A leucine on a loop of the target, flanked by alanine and glycine, offers a hydrophobic knob for an antibody to grip. The target is a polymerase nucleotidyl transferase domain-containing protein from the TACK group, and the binder is an antibody Fv. All structures and binding outcomes here are computed predictions, not measurements.

Target sequence: MELFRKATLLLRREGVLSIIFFGSRVIGKYKKDSDLDVLIIVRDEAKGLNFSESRIRFLKDTNIYLDTVIMTNTEFENNLALGTVLMGVSIAYCVTYDEINAYEKIENWSKEIRKYGAVLELPYGKFIVGRTIRKCKISFD

Starting design: VH: EVQLVQSGAEVKKPGSSVKVSCKASGYTFTDYAMHWVRQAPGQGLEWIGEIVPKFGVKKYNQKFKDRATLTVDKSTSTAYMELSSLRSEDTAVYYCARLSVENDQYYFDVWGQGTLVTVSS VL: DIQMTQSPSSVSASVGDRVTITCKASQSIRNYLAWYQQKPGKSPKLLIYKANTLQSGVPSRFSDSGSGTDFTLTISSLQPEDFATYFCQQNLRFPLTFGGGTKVEIK

Modelled complex:
């Protein structure tokens, strides 16, 4: 939780629409040195935003690599689909900043794909596609 | 045993349309997404789009959004790709490919044999 | 869109040679990469997905390495059936994109 707060504060800026953590640290099946995975949704006109300085600062402060996936809002909508990284995101996610109802969009999409019934094997376990095992919405002020 | 069998080669005039079929067998058609990819002569591969047969949900490469239409017929386990307003640069082999989801990877494990579409006057 | 740049475009090699093919992504694709083999007149065939996971029936002489933006496919000892064109593909996000291909020819 403190990691999510620190990352969120370092990543928020003009042009960022949503910040969504996912992966092993949201699932709770992580090693001490596991990456912190984050999806950052930006405005279409902010496609060129760079988070390298924030990632370096996070690494220095925490010794944890912040592994970022950056999408515009249009790209996010197009990638709520089978065969993209969003399949893994849908299993476990925590939204800490949200101007576009990304939490609800992922939730609704998850319910649709749950009927697919496929198994997704990740480094930290096997999961049923569309069957969310953890989701949270947290606001940091 | 798992097979994707595509319709035969087609020769088309510029401005016309083509509809390529892809019949699936040996697996439960509605359990896998179907993708379409093309390959111009001597060129690389280009992704056209995805259709999920169970729900009819479609995603397109923006390049083809206005000209490509993906459909399925669940009763015959057949996927279709229609491309309209054909031009000579649409001359290519068109493939259907089944998406497999395994080990947090998303890959095409079964491909159709390909359908050559030639666009010439 | 994520561009995949493959090099070399072709290589001439003899049976037994070590062949190395590189693939560069225009932005990080983490480990969301696959390699395909395509023989003339045939559809592509999956070789490797995600960091040393060989598709069933693929010989152990095929391997890959890399993450982020730079990836390498290696054939440790080239066999006659390995003369083909090889493609990388990113599967992180749509549109799915492929490298331009590397043709491996017999010398």
């Amino acid at each position: 939780m403190e990691l999510f707060r620190k990352a969120t504060l370092l990543l928020r800026r003009e042009g960022v629409l949503s910040i969504i953590f996912f992966g092993s640290r949201v699932i709770g099946k992580y090693k001490k040195d596991s990456d912190l995975d984050v999806l950052i949704i930006v405005r279409d006109e902010a496609k060129g935003l760079n988070f390298s300085e924030s990632r370096i600062r996070f690494l220095k402060d925490t010794n944890i690599y912040l592994d970022t996936v950056i999408m515009t809002n249009t790209e996010f909508e197009n990638n709520l689909a089978l065969g993209t990284v969003l399949m893994g995101v849908s299993i476990a996610y925590c939204v800490t900043y949200d101007e576009i109802n990304a939490y609800e969009k992922i939730e609704n999409w998850s319910k649709e794909i749950r009927k697919y019934g496929a198994v997704l094997e990740l480094p930290y376990g096997k999961f049923i596609v569309g069957r969310t095992i953890r989701k949270c919405k947290i606001s940091f002020d | 045993e798992v097979q994707l069998v595509q319709s035969g080669a087609e020769v088309k005039k510029p401005g016309s349309s083509v509809k390529v079929s892809c019949k699936a067998s040996g697996y439960t058609f509605t359990d896998y997404a179907m993708h379409w990819v093309r390959q111009a002569p001597g060129q690389g591969l280009e992704w056209i789009g995805e259709i999920v047969p169970k729900f009819g949900v479609k995603k397109y490469n923006q390049k083809f959004k206005d000209r490509a239409t993906l459909t399925v017929d669940k009763s015959t386990s057949t996927a279709y790709m229609e491309l309209s307003s054909l031009r000579s640069e649409d001359t290519a082999v068109y493939y259907c490919a089944r998406l497999s989801v395994e080990n947090d990877q998303y890959y095409f494990d079964v491909w159709g044999q390909g359908t050559l579409v030639t666009v010439s006057s | 869109d994520i561009q995949m740049t493959q090099s070399p475009s072709s290589v001439s090699a003899s049976v037994g040679d070590r062949v190395t093919i590189t693939c560069k992504a225009s932005q990080s694709i983490r480990n969301y990469l696959a390699w395909y083999q395509q023989k003339p007149g045939k559809s592509p065939k999956l070789l490797i997905y995600k960091a040393n996971t060989l598709q069933s029936g693929v010989p152990s002489r095929f391997s890959d390495s890399g993450s982020g933006t730079d990836f390498t496919l290696t054939i440790s000892s080239l066999q006659p059936e390995d003369f083909a064109t090889y493609f990388c593909q990113q599967n992180l996000r749509f549109p799915l994109t492929f490298g331009g291909g590397t043709k491996v020819e017999i010398k």

Numbering runs sequentially along each chain. Binder residues are labelled heavy or light, and all others belong to the target. In the starting design, our first running best, that leucine, Leu82, meets heavy Glu50 and heavy Val52. The heavy chain also reaches Tyr116 and Glu121, while the light chain meets Asp37, Asp67, Met71 and Val85.

Heavy Lys59Gln + light Arg93Lys is a far poorer predicted binder than the start. Heavy Lys59, in CDR-H2, normally rests against Ala81. Light Arg93, in CDR-L3, lies on Met71, hydrogen bonds to the Ile70 backbone and forms a salt bridge with Glu75. The variant cannot be placed reliably on the target. Lysine keeps arginine's charge but has less reach and hydrogen bonding capacity, which may matter, although either mutation could be responsible.

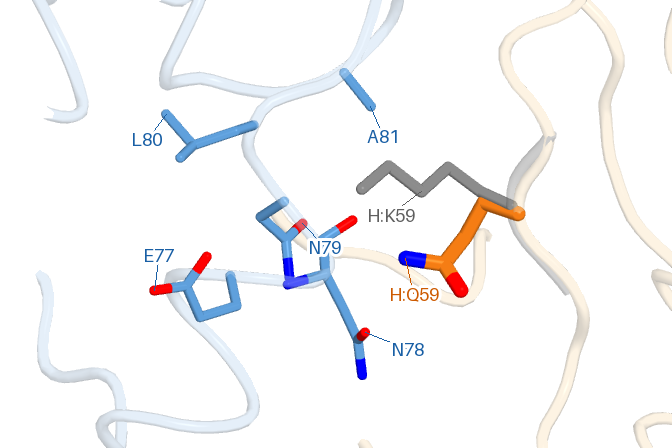
Heavy Lys59Gln is laid onto the earlier pose beside target Glu77 to Ala81, with the old side chain gray, the new one orange and target residues blue. Here and below, any dashes link polar atoms that lie close in one sampled model; the description keeps to bonds found in a majority of the models.

Heavy Asp31Tyr + heavy Val52Trp gives a much poorer predicted binder. Beforehand, heavy Asp31 in CDR-H1 has a backbone hydrogen bond to Tyr116, and heavy Val52 in CDR-H2 touches Leu82. Afterward, no dependable pose emerges. Both replacements are bulky aromatics, so crowding is one possible cause.

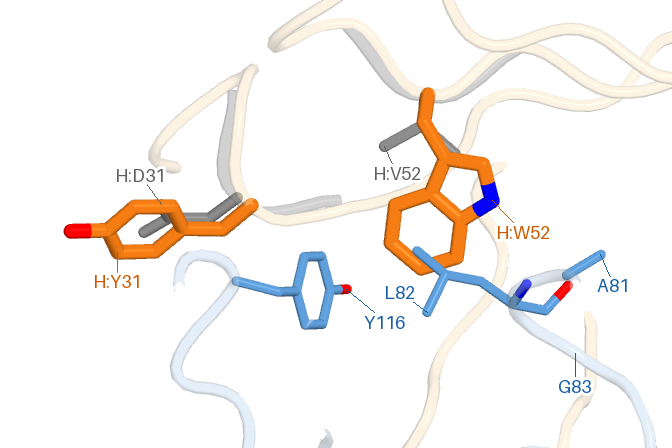
Heavy Asp31Tyr + heavy Val52Trp is overlaid on the earlier pose near target Leu82 and Tyr116.

On its own, heavy Asp31Val makes a far poorer predicted binder, with no trustworthy pose. The original bond to Tyr116 uses the backbone, which valine retains, so the contacts do not explain the loss. Since tyrosine here also accompanies a large drop, the position may prefer a small polar or acidic side chain.

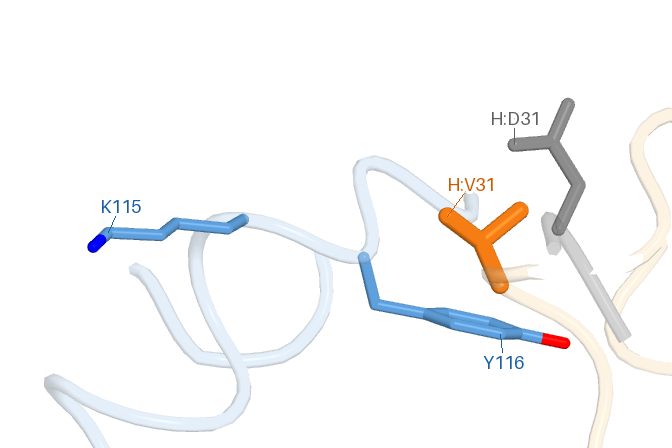
Heavy Asp31Val appears on the earlier pose with target Lys115 and Tyr116.

With heavy Asn103Asp + light Arg30Thr, the design becomes a much poorer predicted binder, and its placement is uncertain. In the running best, heavy Asn103 in CDR-H3 pairs backbone to backbone with Glu121, while light Arg30 in CDR-L1 forms salt bridges with Asp37 and Asp67. Threonine cannot supply that positive charge, and the new aspartate could repel Glu121. This variant cannot separate the two effects.

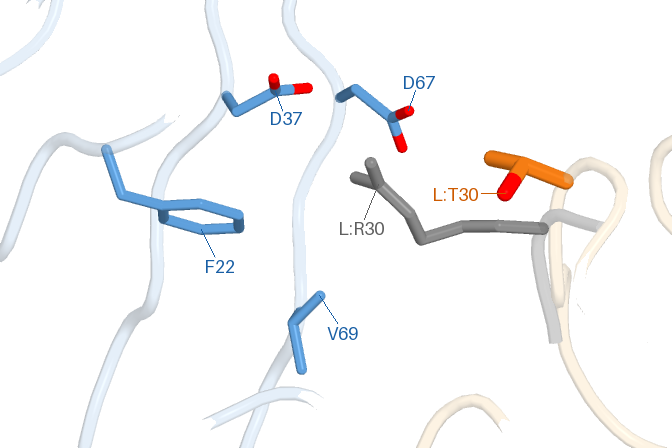
Light Arg30Thr is set on the earlier pose among target Phe22, Asp37, Asp67 and Val69.

Heavy Phe55Asp is a better predicted binder and becomes the running best. The phenylalanine, in CDR-H2, lies against Ile113 and Lys115. The aspartate instead forms a salt bridge with Lys115 and a hydrogen bond to Tyr116. These polar contacts apparently outweigh both the lost ring packing and the bond from heavy Asp31 to Tyr116, which also disappears.

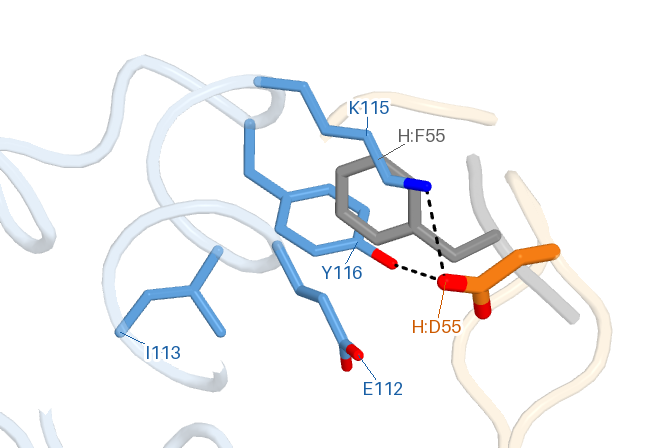
Heavy Phe55Asp is shown with target Glu112, Ile113, Lys115 and Tyr116.

Heavy Lys54Trp + light Phe94Lys yields a far poorer predicted binder than this new running best. Heavy Lys54, in CDR-H2, ordinarily lies along Lys115 and Tyr116 and bonds to the Lys115 backbone. Light Phe94, in CDR-L3, covers Ala81 and Thr84 while its backbone bonds to Asn79. The variant's own contacts cannot be assigned with confidence. Burying a charge against the target loop may be costly, as may fitting a tryptophan where a flexible lysine sits.

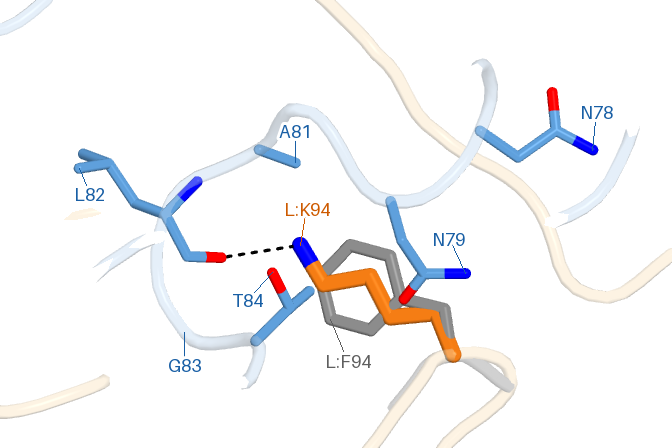
Light Phe94Lys is drawn beside target Asn78 to Thr84.

Heavy Tyr106Leu produces a poorer predicted binder. At this CDR-H3 position, tyrosine and leucine both contact Gly83 and Met87, so the contacts leave the result unexplained. Perhaps a branched side chain fits this surface less comfortably than a flat ring.

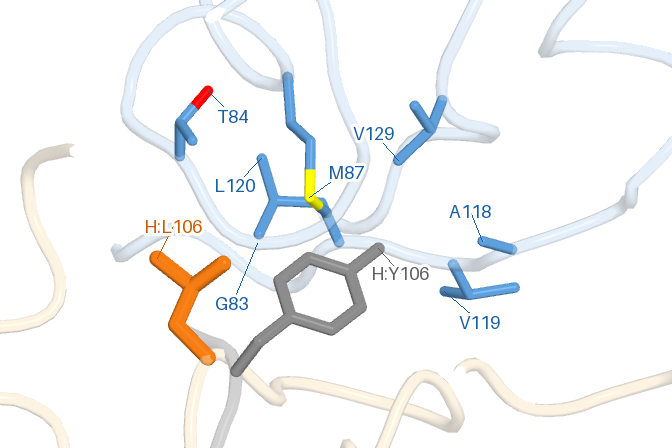
Heavy Tyr106Leu is shown with target residues including Gly83, Thr84 and Met87.

The variant light Leu92Tyr + light Phe94Gly is a much poorer predicted binder, lacking any reliable pose. In the running best, light Leu92 in CDR-L3 leans on Val85, and their backbones share a hydrogen bond. Tyrosine might crowd that pairing, while glycine removes the ring over Ala81 and Thr84 and may loosen the loop. Both variants that replace light Phe94 fare badly, though each carries a second mutation.

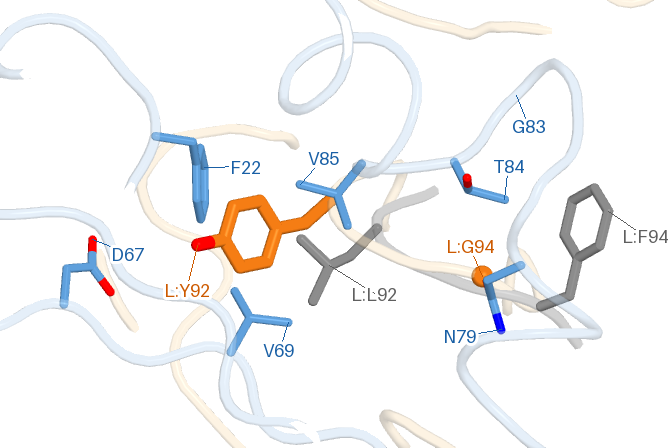
Light Leu92Tyr + light Phe94Gly is superimposed on the earlier pose near target Val69, Asn79, Thr84 and Val85.

Heavy Asp104Lys + light Asn91Thr is a roughly equivalent predicted binder and is not carried forward. Heavy Asp104, in CDR-H3, lies along Leu120 to Leu122 and pairs with the Glu121 backbone, whereas the lysine finds no lasting partner. Light position 91, in CDR-L3, only grazes the target loop in either form. Meanwhile, heavy Gln105 picks up a bond to the Glu121 backbone and light Arg30 settles against Asp37, which may offset the loss.

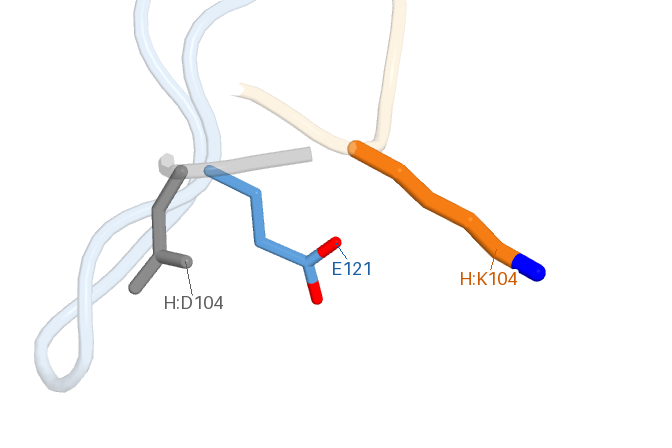
Heavy Asp104Lys is shown near target Glu121, with the old binder laid onto the new pose.

Heavy Val101Ile + heavy Tyr106Ala gives a better predicted binder, and both mutations join the running best. By this stage heavy Val101, in CDR-H3, merely brushes Ala118 and Val119. Isoleucine, one carbon larger, reaches the hydrophobic side chains of Leu82 and Met87. Heavy Ala106 keeps the contact with Gly83 but gives up Met87. Shrinking one side chain may make room for the other, although neither mutation is tested alone.

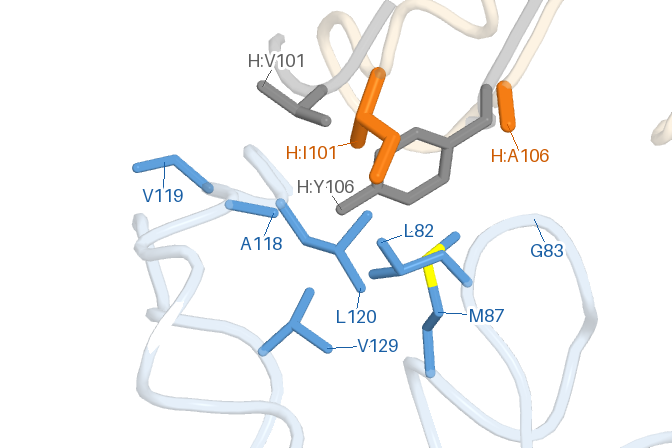
Heavy Val101Ile + heavy Tyr106Ala appears with target Leu82, Gly83, Met87, Ala118 and Val119.

Introducing heavy Glu50Ala + heavy Asp55Phe makes a poorer predicted binder. Heavy Glu50, in CDR-H2, now only skims Ala81 and Leu82, and alanine loses even that. Heavy Asp55 now sits near the like charge of Glu112 but still hydrogen bonds to Tyr116, whereas the restored phenylalanine rests on Lys115 and Tyr116. Heavy Asp31 and heavy Tyr32 gain backbone bonds to Tyr116, yet heavy Val52 and heavy Leu99 both leave Leu82. The looser hold on that leucine may contribute, and the result agrees with the earlier preference for aspartate over phenylalanine.

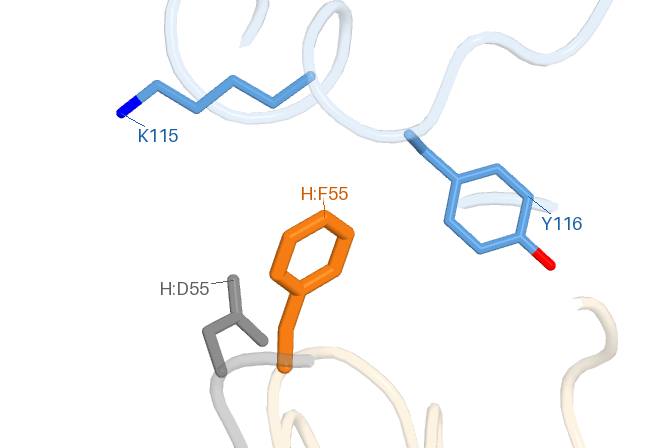
Heavy Asp55Phe is drawn with target Lys115 and Tyr116.

Heavy Ile101Leu + light Leu92Val is a poorer predicted binder than the running best. Heavy Leu101 touches Ala118 in place of Leu82 and Met87. Nearby, heavy Asn103 loses its backbone bond with Glu121, while heavy Asp104 gains contact with Leu120. Light Val92 preserves the packing and backbone bond with Val85 and adds Val69. Suspicion therefore falls on the heavy chain mutation, where moving the branch point of the side chain seems to spoil the fit.

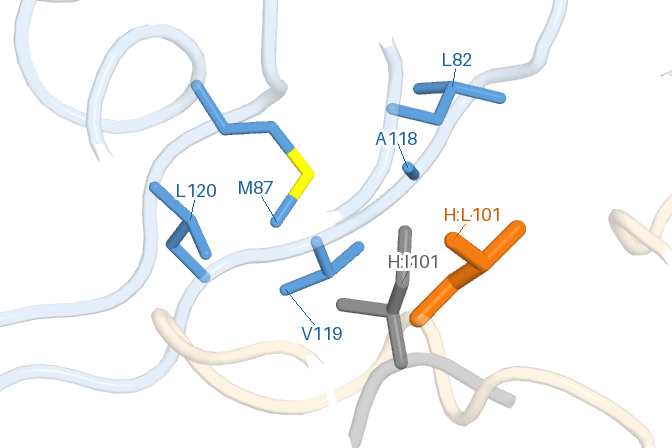
Heavy Ile101Leu is shown among target Leu82, Met87 and Ala118 to Leu120.

Heavy Asp55Thr + light Arg93Phe yields a better predicted binder and takes over as the running best. Heavy Thr55 rests on Tyr116 without placing a negative charge near Glu112. Light Phe93 gives up arginine's salt bridge and hydrogen bond but spreads across Val69, Ile70, Met71, Glu75 and Asn79. CDR-H3 contacts also shift: heavy Ile101 trades Met87 for Tyr116, heavy Asp104 takes up Met87, and heavy Asn103 pairs with the Gly83 backbone. Heavy Lys54 loses its bond to Lys115, and heavy Leu99 leaves Leu82. Broader hydrophobic contact, relief of charge repulsion or both could explain the gain.

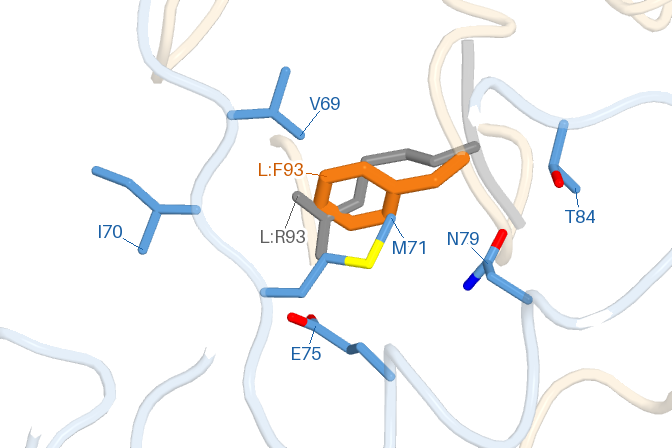
Light Arg93Phe is shown with target Val69, Ile70, Met71, Glu75 and Asn79.

With heavy Thr55Lys + light Phe93Gln, the result is a poorer predicted binder. Heavy Lys55 loses Tyr116 and holds no consistent contact, possibly because target Lys115 repels it. Light Gln93 retains only Met71 from the patch the ring covers. In CDR-H3, heavy Ile101 returns from Tyr116 to Met87, heavy Asp104 moves from Met87 to Leu122, and Gly83 loses its bond with heavy Asn103 while gaining packing from heavy Ala106. Both mutated positions lose contact, so either could account for the drop.

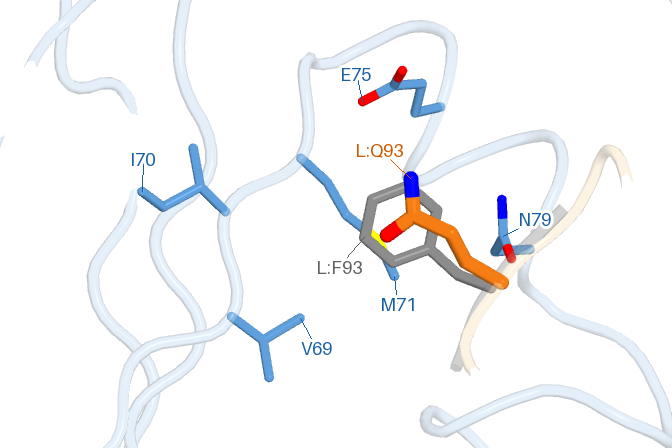
Light Phe93Gln is drawn beside target Val69, Ile70, Met71, Glu75 and Asn79.

The overall best design carries heavy Phe55Thr + heavy Val101Ile + heavy Tyr106Ala + light Arg93Phe. It is a far better predicted binder than the start, and its interface is modelled with confidence.

Final design: VH: EVQLVQSGAEVKKPGSSVKVSCKASGYTFTDYAMHWVRQAPGQGLEWIGEIVPKTGVKKYNQKFKDRATLTVDKSTSTAYMELSSLRSEDTAVYYCARLSIENDQAYFDVWGQGTLVTVSS VL: DIQMTQSPSSVSASVGDRVTITCKASQSIRNYLAWYQQKPGKSPKLLIYKANTLQSGVPSRFSDSGSGTDFTLTISSLQPEDFATYFCQQNLFFPLTFGGGTKVEIK

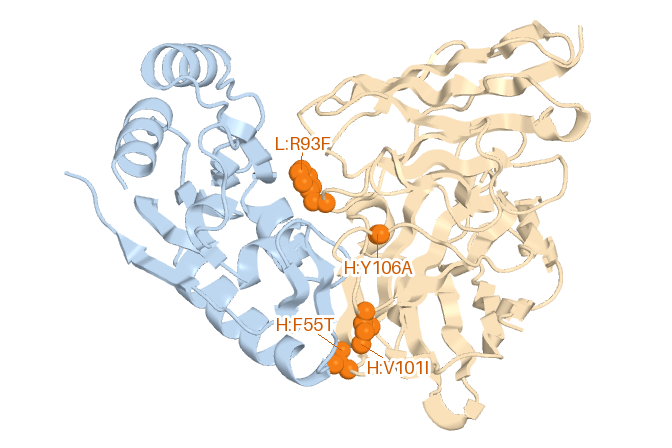
The whole final complex shows the target in pale blue and the binder in pale orange, with side chains that differ from the start as orange spheres.

The predictions favor a binder that wraps the target loop from Ala81 to Val85 in closely fitted hydrophobic side chains. On the heavy chain, that means Val52 and Ile101 against Leu82, with the isoleucine accompanied by a small Ala106 beside Gly83. Heavy position 55 does best with a short polar side chain next to Tyr116. On the light chain, the favored arrangement has Leu92 on Val85, Phe94 over Ala81 and Thr84, an aromatic ring at position 93 across Val69 to Met71, and Arg30 pairing with the target's Asp37 and Asp67.

Single mutations argue against valine at heavy 31, leucine at heavy 106 and phenylalanine at heavy 55. With less certainty, paired mutations warn against tryptophan at heavy 52 or 54, lysine at heavy 55, leucine at heavy 101 and tyrosine at light 92, and against removing the charge of light Arg30 or the rings of light Phe93 and light Phe94.